User: The target is a GRAM domain-containing protein from Flavobacteriaceae, possibly just one domain of it, and the binder is an antibody Fv.

Target sequence: MKEELVKEGIQKEEKVGYLKSKVNLMQGTLYLTPNRLVLDAHKTGVSGLGLLGSLLKKQVEKKSFGFNLEFKDIQKISQGKHGVTKNVLEVTDQQNETYRIIVKNYEEWENELNQKL

Starting antibody: VH: QVQLVESGGGVVRPGRSLRLSCAASGFTFSDYSMNWVRQAPGKGLEWVAYIFFNGAEIYYRDSVKGRFTISRDDSKNTLYLQMNSLRTEDTAVYYCARNGYADDEDNNYEVDFAVWGLGTTVTVSS VL: DIVMTQSPLSLSVTPGEPASISCRSSQSLVDDDGYNLLDWYLQKPGHSPQLLIYLNSKRFSGVPDRFSGSGSGTEYTLKISRVEAEDVGVYYCMQDINGPKTFGQGTKLEIK

A model of the two together, with the target as the first chain:
């Protein structure tokens, strides 16, 4: 994953939260390249399942969640809200799927993405 | 082994400042949101402050807002609470508390206060 | 702020007998996805608190199955099917749906 993005030229890279719901929070890295926006997200903390949990954790850690969107596949971006934070980047694809991402600074991401869209 | 150890408590007069530290070990500190929770002598638990795992969000209970500052230094695996303009009502044991995650195949839940430190005592008195 | 009210405030139980602790919230704790954002913690004498139950009904890692949570909306119950000596302490409910995170006032469980 990252090796391919490095070849494209990573313009912005940030550790982020990925909100699938109020209670379903994944972690990941949001990458911006000249061609696309990529979220590489993963589950964290499968501990507590005992031996089976250790096996599932290794399997889950290899599985990538998130998205890989060329700029043509992005319909719009917008500012969302989660609790009191407005540092929520919402990315809507051409299929009207919206991804909600907690970033360190929404305006910085908006500025970068508007140059591409 | 996952461990949280608080330090920096003490006895101070009202209006003074203290800085609490929480040393974390046994886990990747930068993956976890952190809290301070306090307990006044003989009383129940009271949430004080929260910081998101990437530092993007910080919340405080109203009674400490403007006086307390939560911060984290991921390079030192340490959580901080700077407490200014201390009042007698701030007298408590202060716990460092790490959020956790739990998984049930299709979901990854964030779980409040999954790991607690040992606590450090702050006494504010004349 | 959401007020969390526990009952009883104190409970004395014979070993091997069940115990039940209630928690009422001033507002619904059900989120838009139907989850109940209510947790239970135990503080044993002289110790830090520990998580028992999250999302109302899910046992945290290492918590014995004699602990169970139930309820919905504004009324929640923690049950211990057979109380053991190690269960002594103060039990707290806590909500994380809106505003500051808030705890109930606690329920002290003792052995007769």
């Amino acid at each position: 994953m990252k090796e391919e993005l490095v070849k494209e030229g990573i313009q912005k890279e940030e550790k982020v939260g990925y909100l699938k719901s109020k209670v379903n929070l994944m972690q990941g890295t949001l990458y911006l390249t000249p061609n696309r926006l990529v979220l590489d997200a993963h589950k964290t903390g499968v501990s507590g399942l005992g031996l089976l949990g250790s096996l599932l954790k290794k399997q889950v850690e290899k599985k990538s969640f998130g998205f890989n969107l060329e700029f043509k596949d992005i319909q719009k971006i917008s500012q969302g809200k989660h609790g009191v934070t407005k540092n929520v980047l919402e990315v809507t694809d051409q299929q009207n799927e919206t991804y909600r991402i907690i970033v360190k600074n929404y305006e910085e991401w908006e500025n970068e993405l508007n140059q591409k869209l | 082994q996952v461990q949280l150890v608080e330090s920096g408590g003490g006895v101070v007069r009202p209006g003074r400042s203290l800085r609490l530290s929480c040393a974390a070990s046994g886990f990747t500190f930068s993956d976890y949101s952190m809290n301070w929770v306090r307990q006044a002598p003989g009383k129940g638990l009271e949430w004080v402050a929260y910081i998101f795992f990437n530092g993007a969000e910080i919340y405080y209970r109203d009674s400490v807002k403007g006086r307390f500052t939560i911060s984290r230094d991921d390079s030192k695996n340490t959580l901080y609470l700077q407490m200014n303009s201390l009042r007698t009502e701030d007298t408590a044991v202060y716990y460092c508390a790490r959020n956790g995650y739990a998984d049930d195949e299709d979901n990854n839940y964030e779980v409040d206060f999954a790991v607690w430190g040992l606590g450090t005592t702050v006494t504010v008195s004349s | 702020d959401i007020v969390m009210t526990q009952s009883p405030l104190s409970l004395s139980v014979t070993p091997g007998e069940p115990a039940s602790i209630s928690c009422r919230s001033s507002q619904s704790l059900v989120d838009d996805d139907g989850y109940n954002l209510l947790d239970w913690y135990l503080q044993k004498p002289g110790h830090s608190p520990q998580l028992l139950i999250y999302l109302n009904s899910k046992r945290f890692s290492g918590v014995p199955d004699r602990f169970s949570g139930s309820g919905s909306g504004t009324e929640y119950t923690l049950k211990i099917s057979r109380v053991e000596a190690e269960d002594v302490g103060v039990y707290y409910c806590m909500q994380d749906i809106n505003g500051p995170k808030t705890f109930g006032q606690g329920t002290k469980l003792e052995i007769k």

Where does the antibody sit?

Expert: The target site includes the stretch from K15 to Q27, the segment from K43 to S47, the loop around V84, and I102 to K104. It mixes lysines with hydrophobic side chains. Every structure and outcome here is computed rather than measured. Numbering runs sequentially along each chain and follows no antibody scheme.

User: Is light-chain L37Y harmful or helpful?

Expert: Neither, apparently: predicted binding stays about level, so the starting design remains the running best. In CDR-L1, leucine rests against target K22, while tyrosine reaches V23 as well. Light-chain D31 also gains a salt bridge to target K22, but these additions bring no clear benefit.

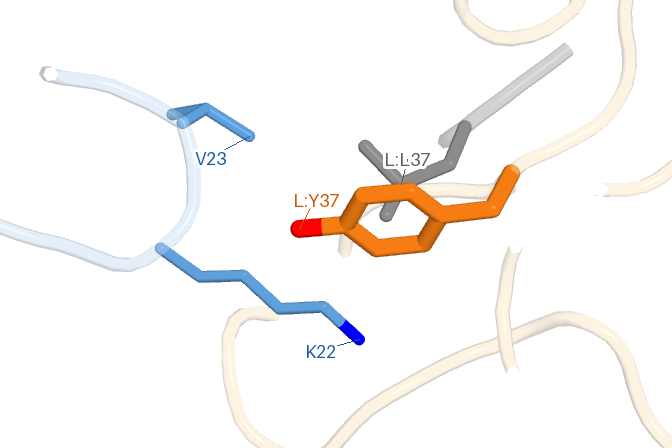
Light-chain L37Y is shown beside target K22 and V23, with the old side chain gray, the new one orange and target residues blue. In every panel, a dashed line is a polar contact in that particular model; the description keeps to bonds found in a majority of the models.

User: Predict the consequence of heavy-chain Y59A and D103E for target engagement.

Expert: Probably stronger engagement, and this candidate becomes the running best. Alanine largely gives up tyrosine's contact with target V84. The longer acid at 103 moves its salt bridge from target K43 to K57. Heavy-chain N54, A56 and E57 gain hydrogen bonds to target I102, T85 and V84, respectively. Removing the ring may let CDR-H2 settle closer, though neither mutation is tested alone.

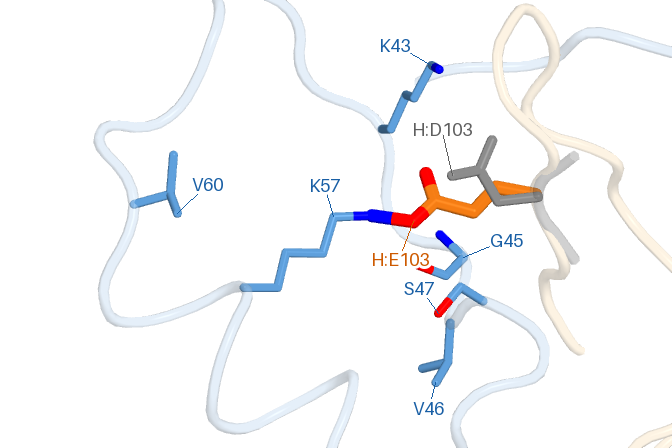
Heavy-chain D103E is shown with target K43, G45, V46 and K57.

User: What's the likely effect of heavy-chain F52I and F53W with light-chain D31K?

Expert: A predicted loss in binding, so none is kept. Isoleucine retains target I102 but loses phenylalanine's contacts with G17 and L25, and tryptophan trades target V16 for L25. The new lysine lies against target K22, which aspartate only grazed. Poorer fit and charge repulsion could both contribute.

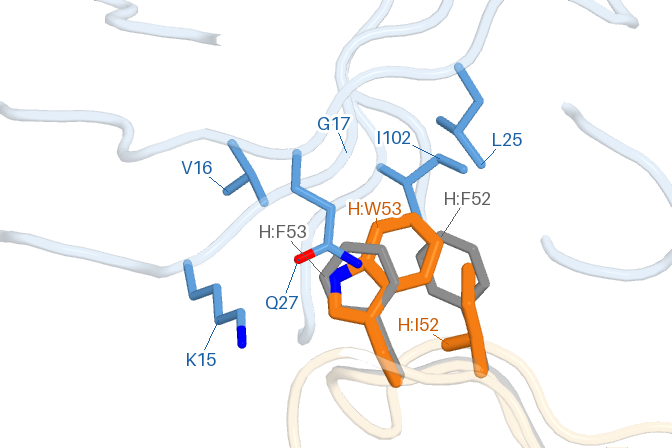
Heavy-chain F52I and F53W are shown with target K15, V16, G17, L25, Q27 and I102.

User: What happens to binding with heavy-chain N108Y plus light-chain L37Y and P100L?

Expert: Binding is predicted to improve, and all three join the running best. In CDR-H3, tyrosine keeps asparagine's backbone hydrogen bonds to target N24 and L25 and lies against K43 and T44. Light-chain Y37 spans target K22 and V23, and light-chain L100 reaches target V84, where proline had no lasting contact. Fuller packing may explain the gain, which belongs to the set.

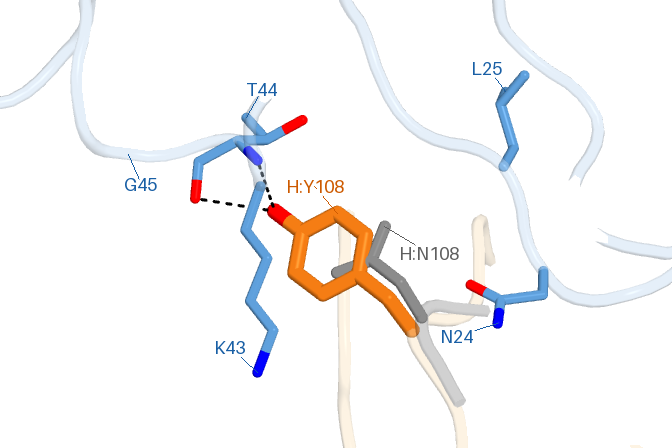
Heavy-chain N108Y is shown near target N24, L25, K43 and T44, with the old binder laid onto the new pose.

User: Is the effect of heavy-chain A59Y and light-chain Y37L on affinity positive, negative, or null?

Expert: Strongly negative in the prediction, so both reversions are dropped. Leucine loses target V23. Tyrosine still touches target V84 and adds a hydrogen bond to the H82 backbone, but heavy-chain A56 and E57 lose theirs to target T85, N87 and V84. This again suggests that bulk at 59 displaces its neighbors, although the light-chain mutation may share the blame.

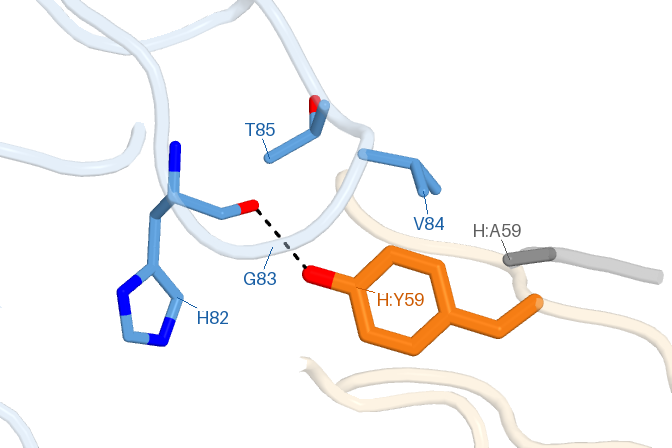
Heavy-chain A59Y is shown beside target H82, G83, V84 and T85.

User: Are heavy-chain T28H, D31L and I58E harmful or helpful?

Expert: Very harmful to predicted binding, and the running best stands. In CDR-H1, leucine touches target Q27 and T44 but cannot replace aspartate's salt bridge to K15. Positions 28 and 58 have little target contact before or after. Heavy-chain N54 and A56 also lose hydrogen bonds, so the missing charge may be only part of the cause.

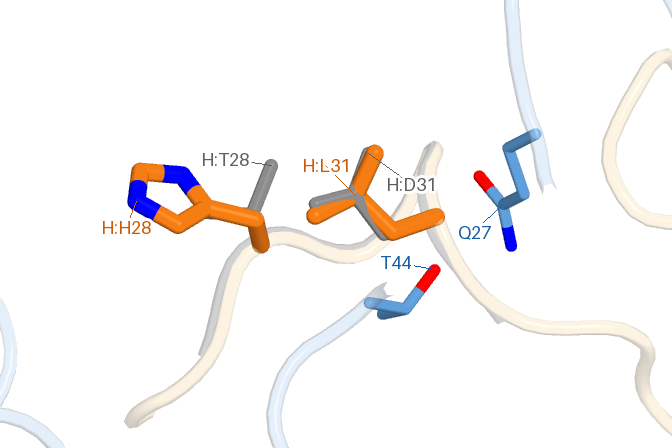
Heavy-chain D31L and T28H are shown with target Q27 and T44, with the old binder superimposed on the new pose.

User: What do you predict for target engagement with heavy-chain G55E?

Expert: Stronger engagement is expected, and this candidate becomes the running best. Glycine makes no consistent contact, whereas glutamate extends from CDR-H2 to lie against target K104 and form a salt bridge. That charge pair seems to outweigh the contact heavy-chain N54 loses with the same lysine.

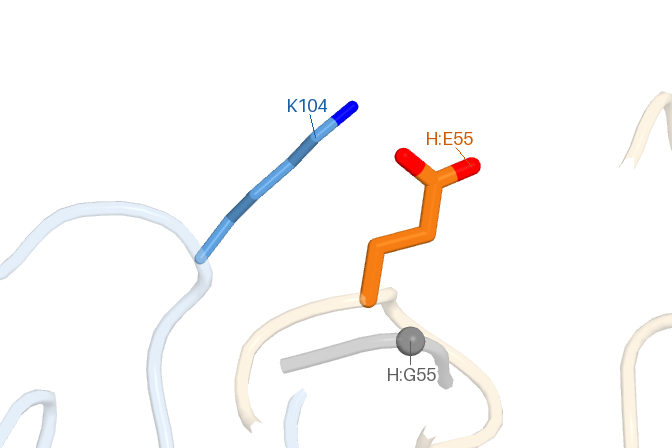
Heavy-chain G55E is shown with target K104.

User: What's the likely effect of heavy-chain F52V and F53E?

Expert: A large loss in predicted binding, so neither is kept. F52 covers target G17, L25 and I102, and F53 covers target K15 through G17 and Q27. The candidate cannot be placed reliably on the target, so its contacts are unknown. A small valine and a charged glutamate presumably cannot replace those broad nonpolar rings.

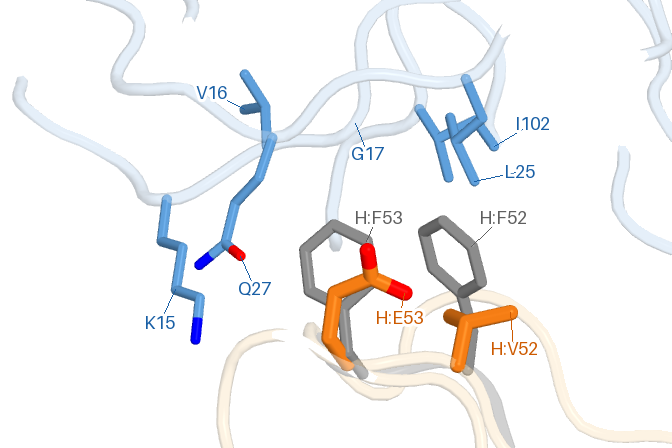
Heavy-chain F52V and F53E are shown with target K15, V16, G17, L25, Q27 and I102.

User: What happens to binding when the antibody carries heavy-chain E57M?

Expert: Modelled binding deteriorates, so glutamate stays. Methionine preserves the packing against target V84 and T85 but loses the hydrogen bond to the V84 backbone. The salt bridge from heavy-chain E55 to target K104 also disappears. Glutamate's polar tip may help hold this loop in position.

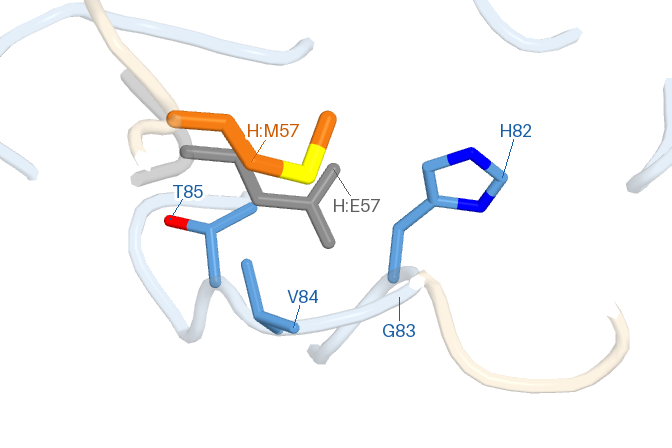
Heavy-chain E57M is shown beside target H82 through T85.

User: Is the effect of heavy-chain Y32K and Y101P on affinity positive, negative, or null?

Expert: Negative, as computed, and both are discarded. Proline loses tyrosine's hydrogen bond to target Q27 and its packing against T44 and G45, and it may also reshape CDR-H3. Lysine at 32 gives up only glancing contacts. The direct losses point toward 101, but the pairing leaves that uncertain.

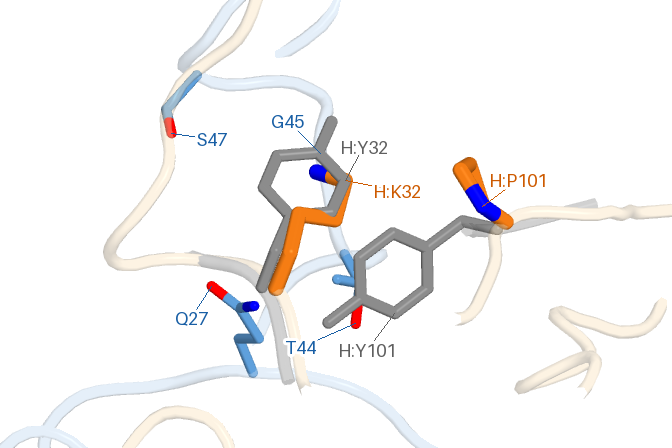
Heavy-chain Y101P and Y32K are shown with target Q27, T44, G45 and S47.

User: Is heavy-chain D31K with light-chain D33Q harmful or helpful?

Expert: Harmful, according to the prediction, so the running best is unchanged. Lysine keeps the backbone hydrogen bond to target Q27 but forfeits the salt bridge to K15, and heavy-chain E55 loses its bridge too. Light-chain 33 stays peripheral. Both candidates replacing heavy-chain D31 fare worse, which suggests a preference for acid there without isolating it.

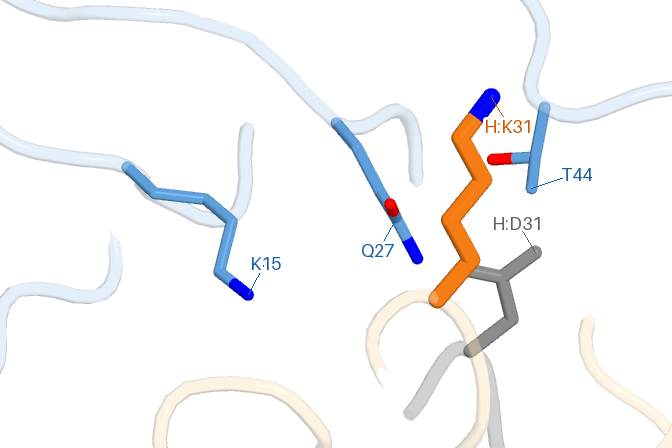
Heavy-chain D31K is shown with target K15, Q27 and T44.

User: Predict the consequence of heavy-chain N107H for target engagement.

Expert: Probably no real change, so it is not adopted. Asparagine only brushes target S21, V23 and N24, while histidine sits against N24. Heavy-chain D106 gains a hydrogen bond to that residue, and light-chain D31 loses packing with target K22, so the changes may offset each other.

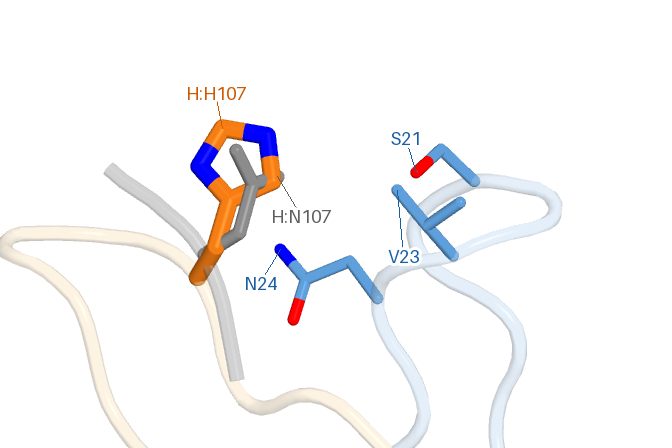
Heavy-chain N107H is shown near target S21, V23 and N24.

User: What's the likely effect of heavy-chain N107E?

Expert: Little change in predicted binding, and asparagine remains. Glutamate likewise just skims target S21 and N24, though heavy-chain Y108 loses its backbone hydrogen bond to target N24. Position 107 appears to be a tolerant edge of the interface, where the added acid finds no lysine partner.

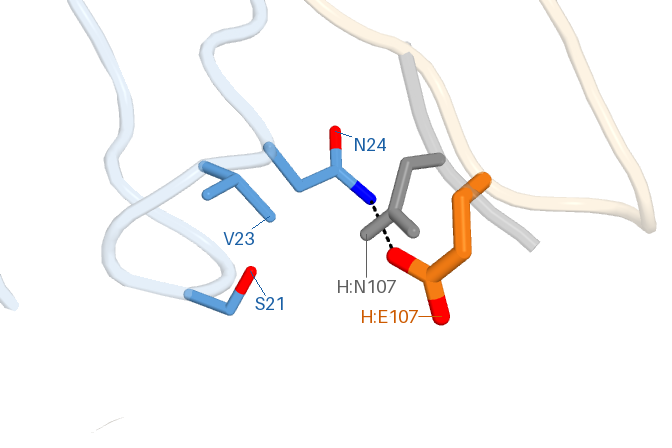
Heavy-chain N107E is shown near target S21, V23 and N24.

User: What happens to binding with heavy-chain S30R and Y109L?

Expert: Binding is expected to deteriorate, so neither is carried forward. Arginine keeps the backbone hydrogen bond to target K15 but replaces serine's side-chain bond with a nearby positive charge. Leucine touches target V23, as tyrosine did. Repulsion is a plausible cause, though losing the ring could matter too.

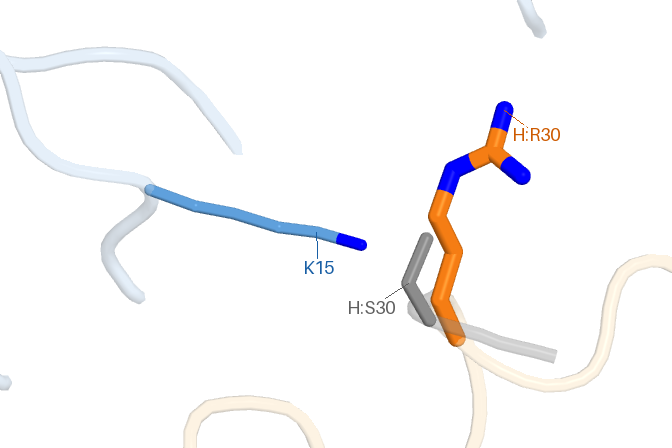
Heavy-chain S30R is shown beside target K15.

User: Is the effect of heavy-chain F53L and Y108N on affinity positive, negative, or null?

Expert: Negative by a wide predicted margin, and the running best holds. Leucine loses phenylalanine's contacts with target V16 and G17. Asparagine preserves the backbone bonds to target N24 and L25 but lacks tyrosine's reach to T44 and G45. Heavy-chain S30 and D31 also lose hydrogen bonds. Shrinking either aromatic side chain could contribute.

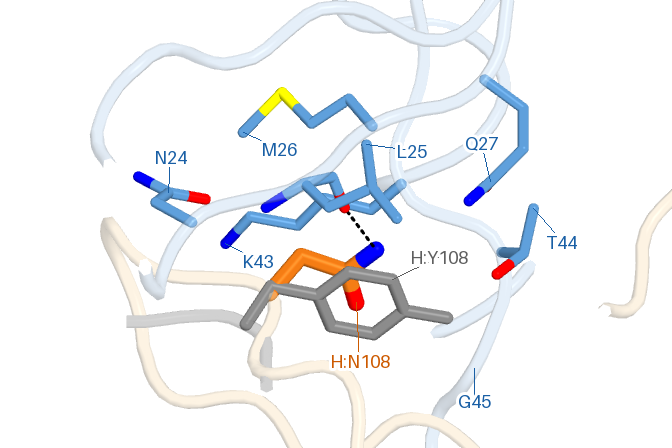
Heavy-chain Y108N is shown with target N24, L25, K43, T44 and G45.

User: Which candidate is best overall?

Expert: The one carrying heavy-chain G55E, Y59A, D103E and N108Y with light-chain L37Y and P100L. Its predicted binding is far better than the starting design's, and its interface is modelled with confidence.

Final sequence: VH: QVQLVESGGGVVRPGRSLRLSCAASGFTFSDYSMNWVRQAPGKGLEWVAYIFFNEAEIAYRDSVKGRFTISRDDSKNTLYLQMNSLRTEDTAVYYCARNGYAEDEDNYYEVDFAVWGLGTTVTVSS VL: DIVMTQSPLSLSVTPGEPASISCRSSQSLVDDDGYNYLDWYLQKPGHSPQLLIYLNSKRFSGVPDRFSGSGSGTEYTLKISRVEAEDVGVYYCMQDINGLKTFGQGTKLEIK

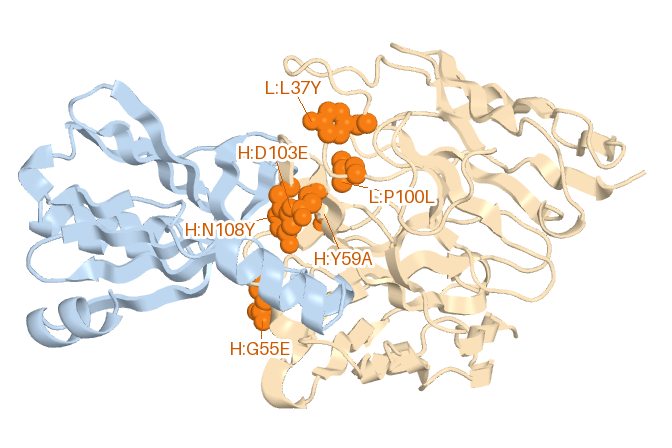
The whole final complex is shown with the target pale blue, the binder pale orange and side chains that differ from the start as orange spheres.

User: What does this target want from a binder?

Expert: The predictions favor aromatic packing bordered by acids that meet the target's lysines. Heavy-chain F52 and F53 cover the surface around target G17, while heavy-chain Y101 and Y108 combine packing with hydrogen bonds around target L25, Q27 and T44. Heavy-chain D31, E55 and E103 pair with target K15, K104 and K43, respectively, and light-chain D31 pairs with target K22. Only E55 has its benefit isolated.

Near target V84, they favor a hydrogen-bonding glutamate at heavy-chain 57 and, less certainly, a small residue at heavy-chain 59 and leucine at light-chain 100. Heavy-chain 107 has some freedom. Mostly on evidence from combined mutations, they argue against shrinking those central aromatics, restoring bulk at heavy-chain 59, or placing positive charge beside the target's lysines.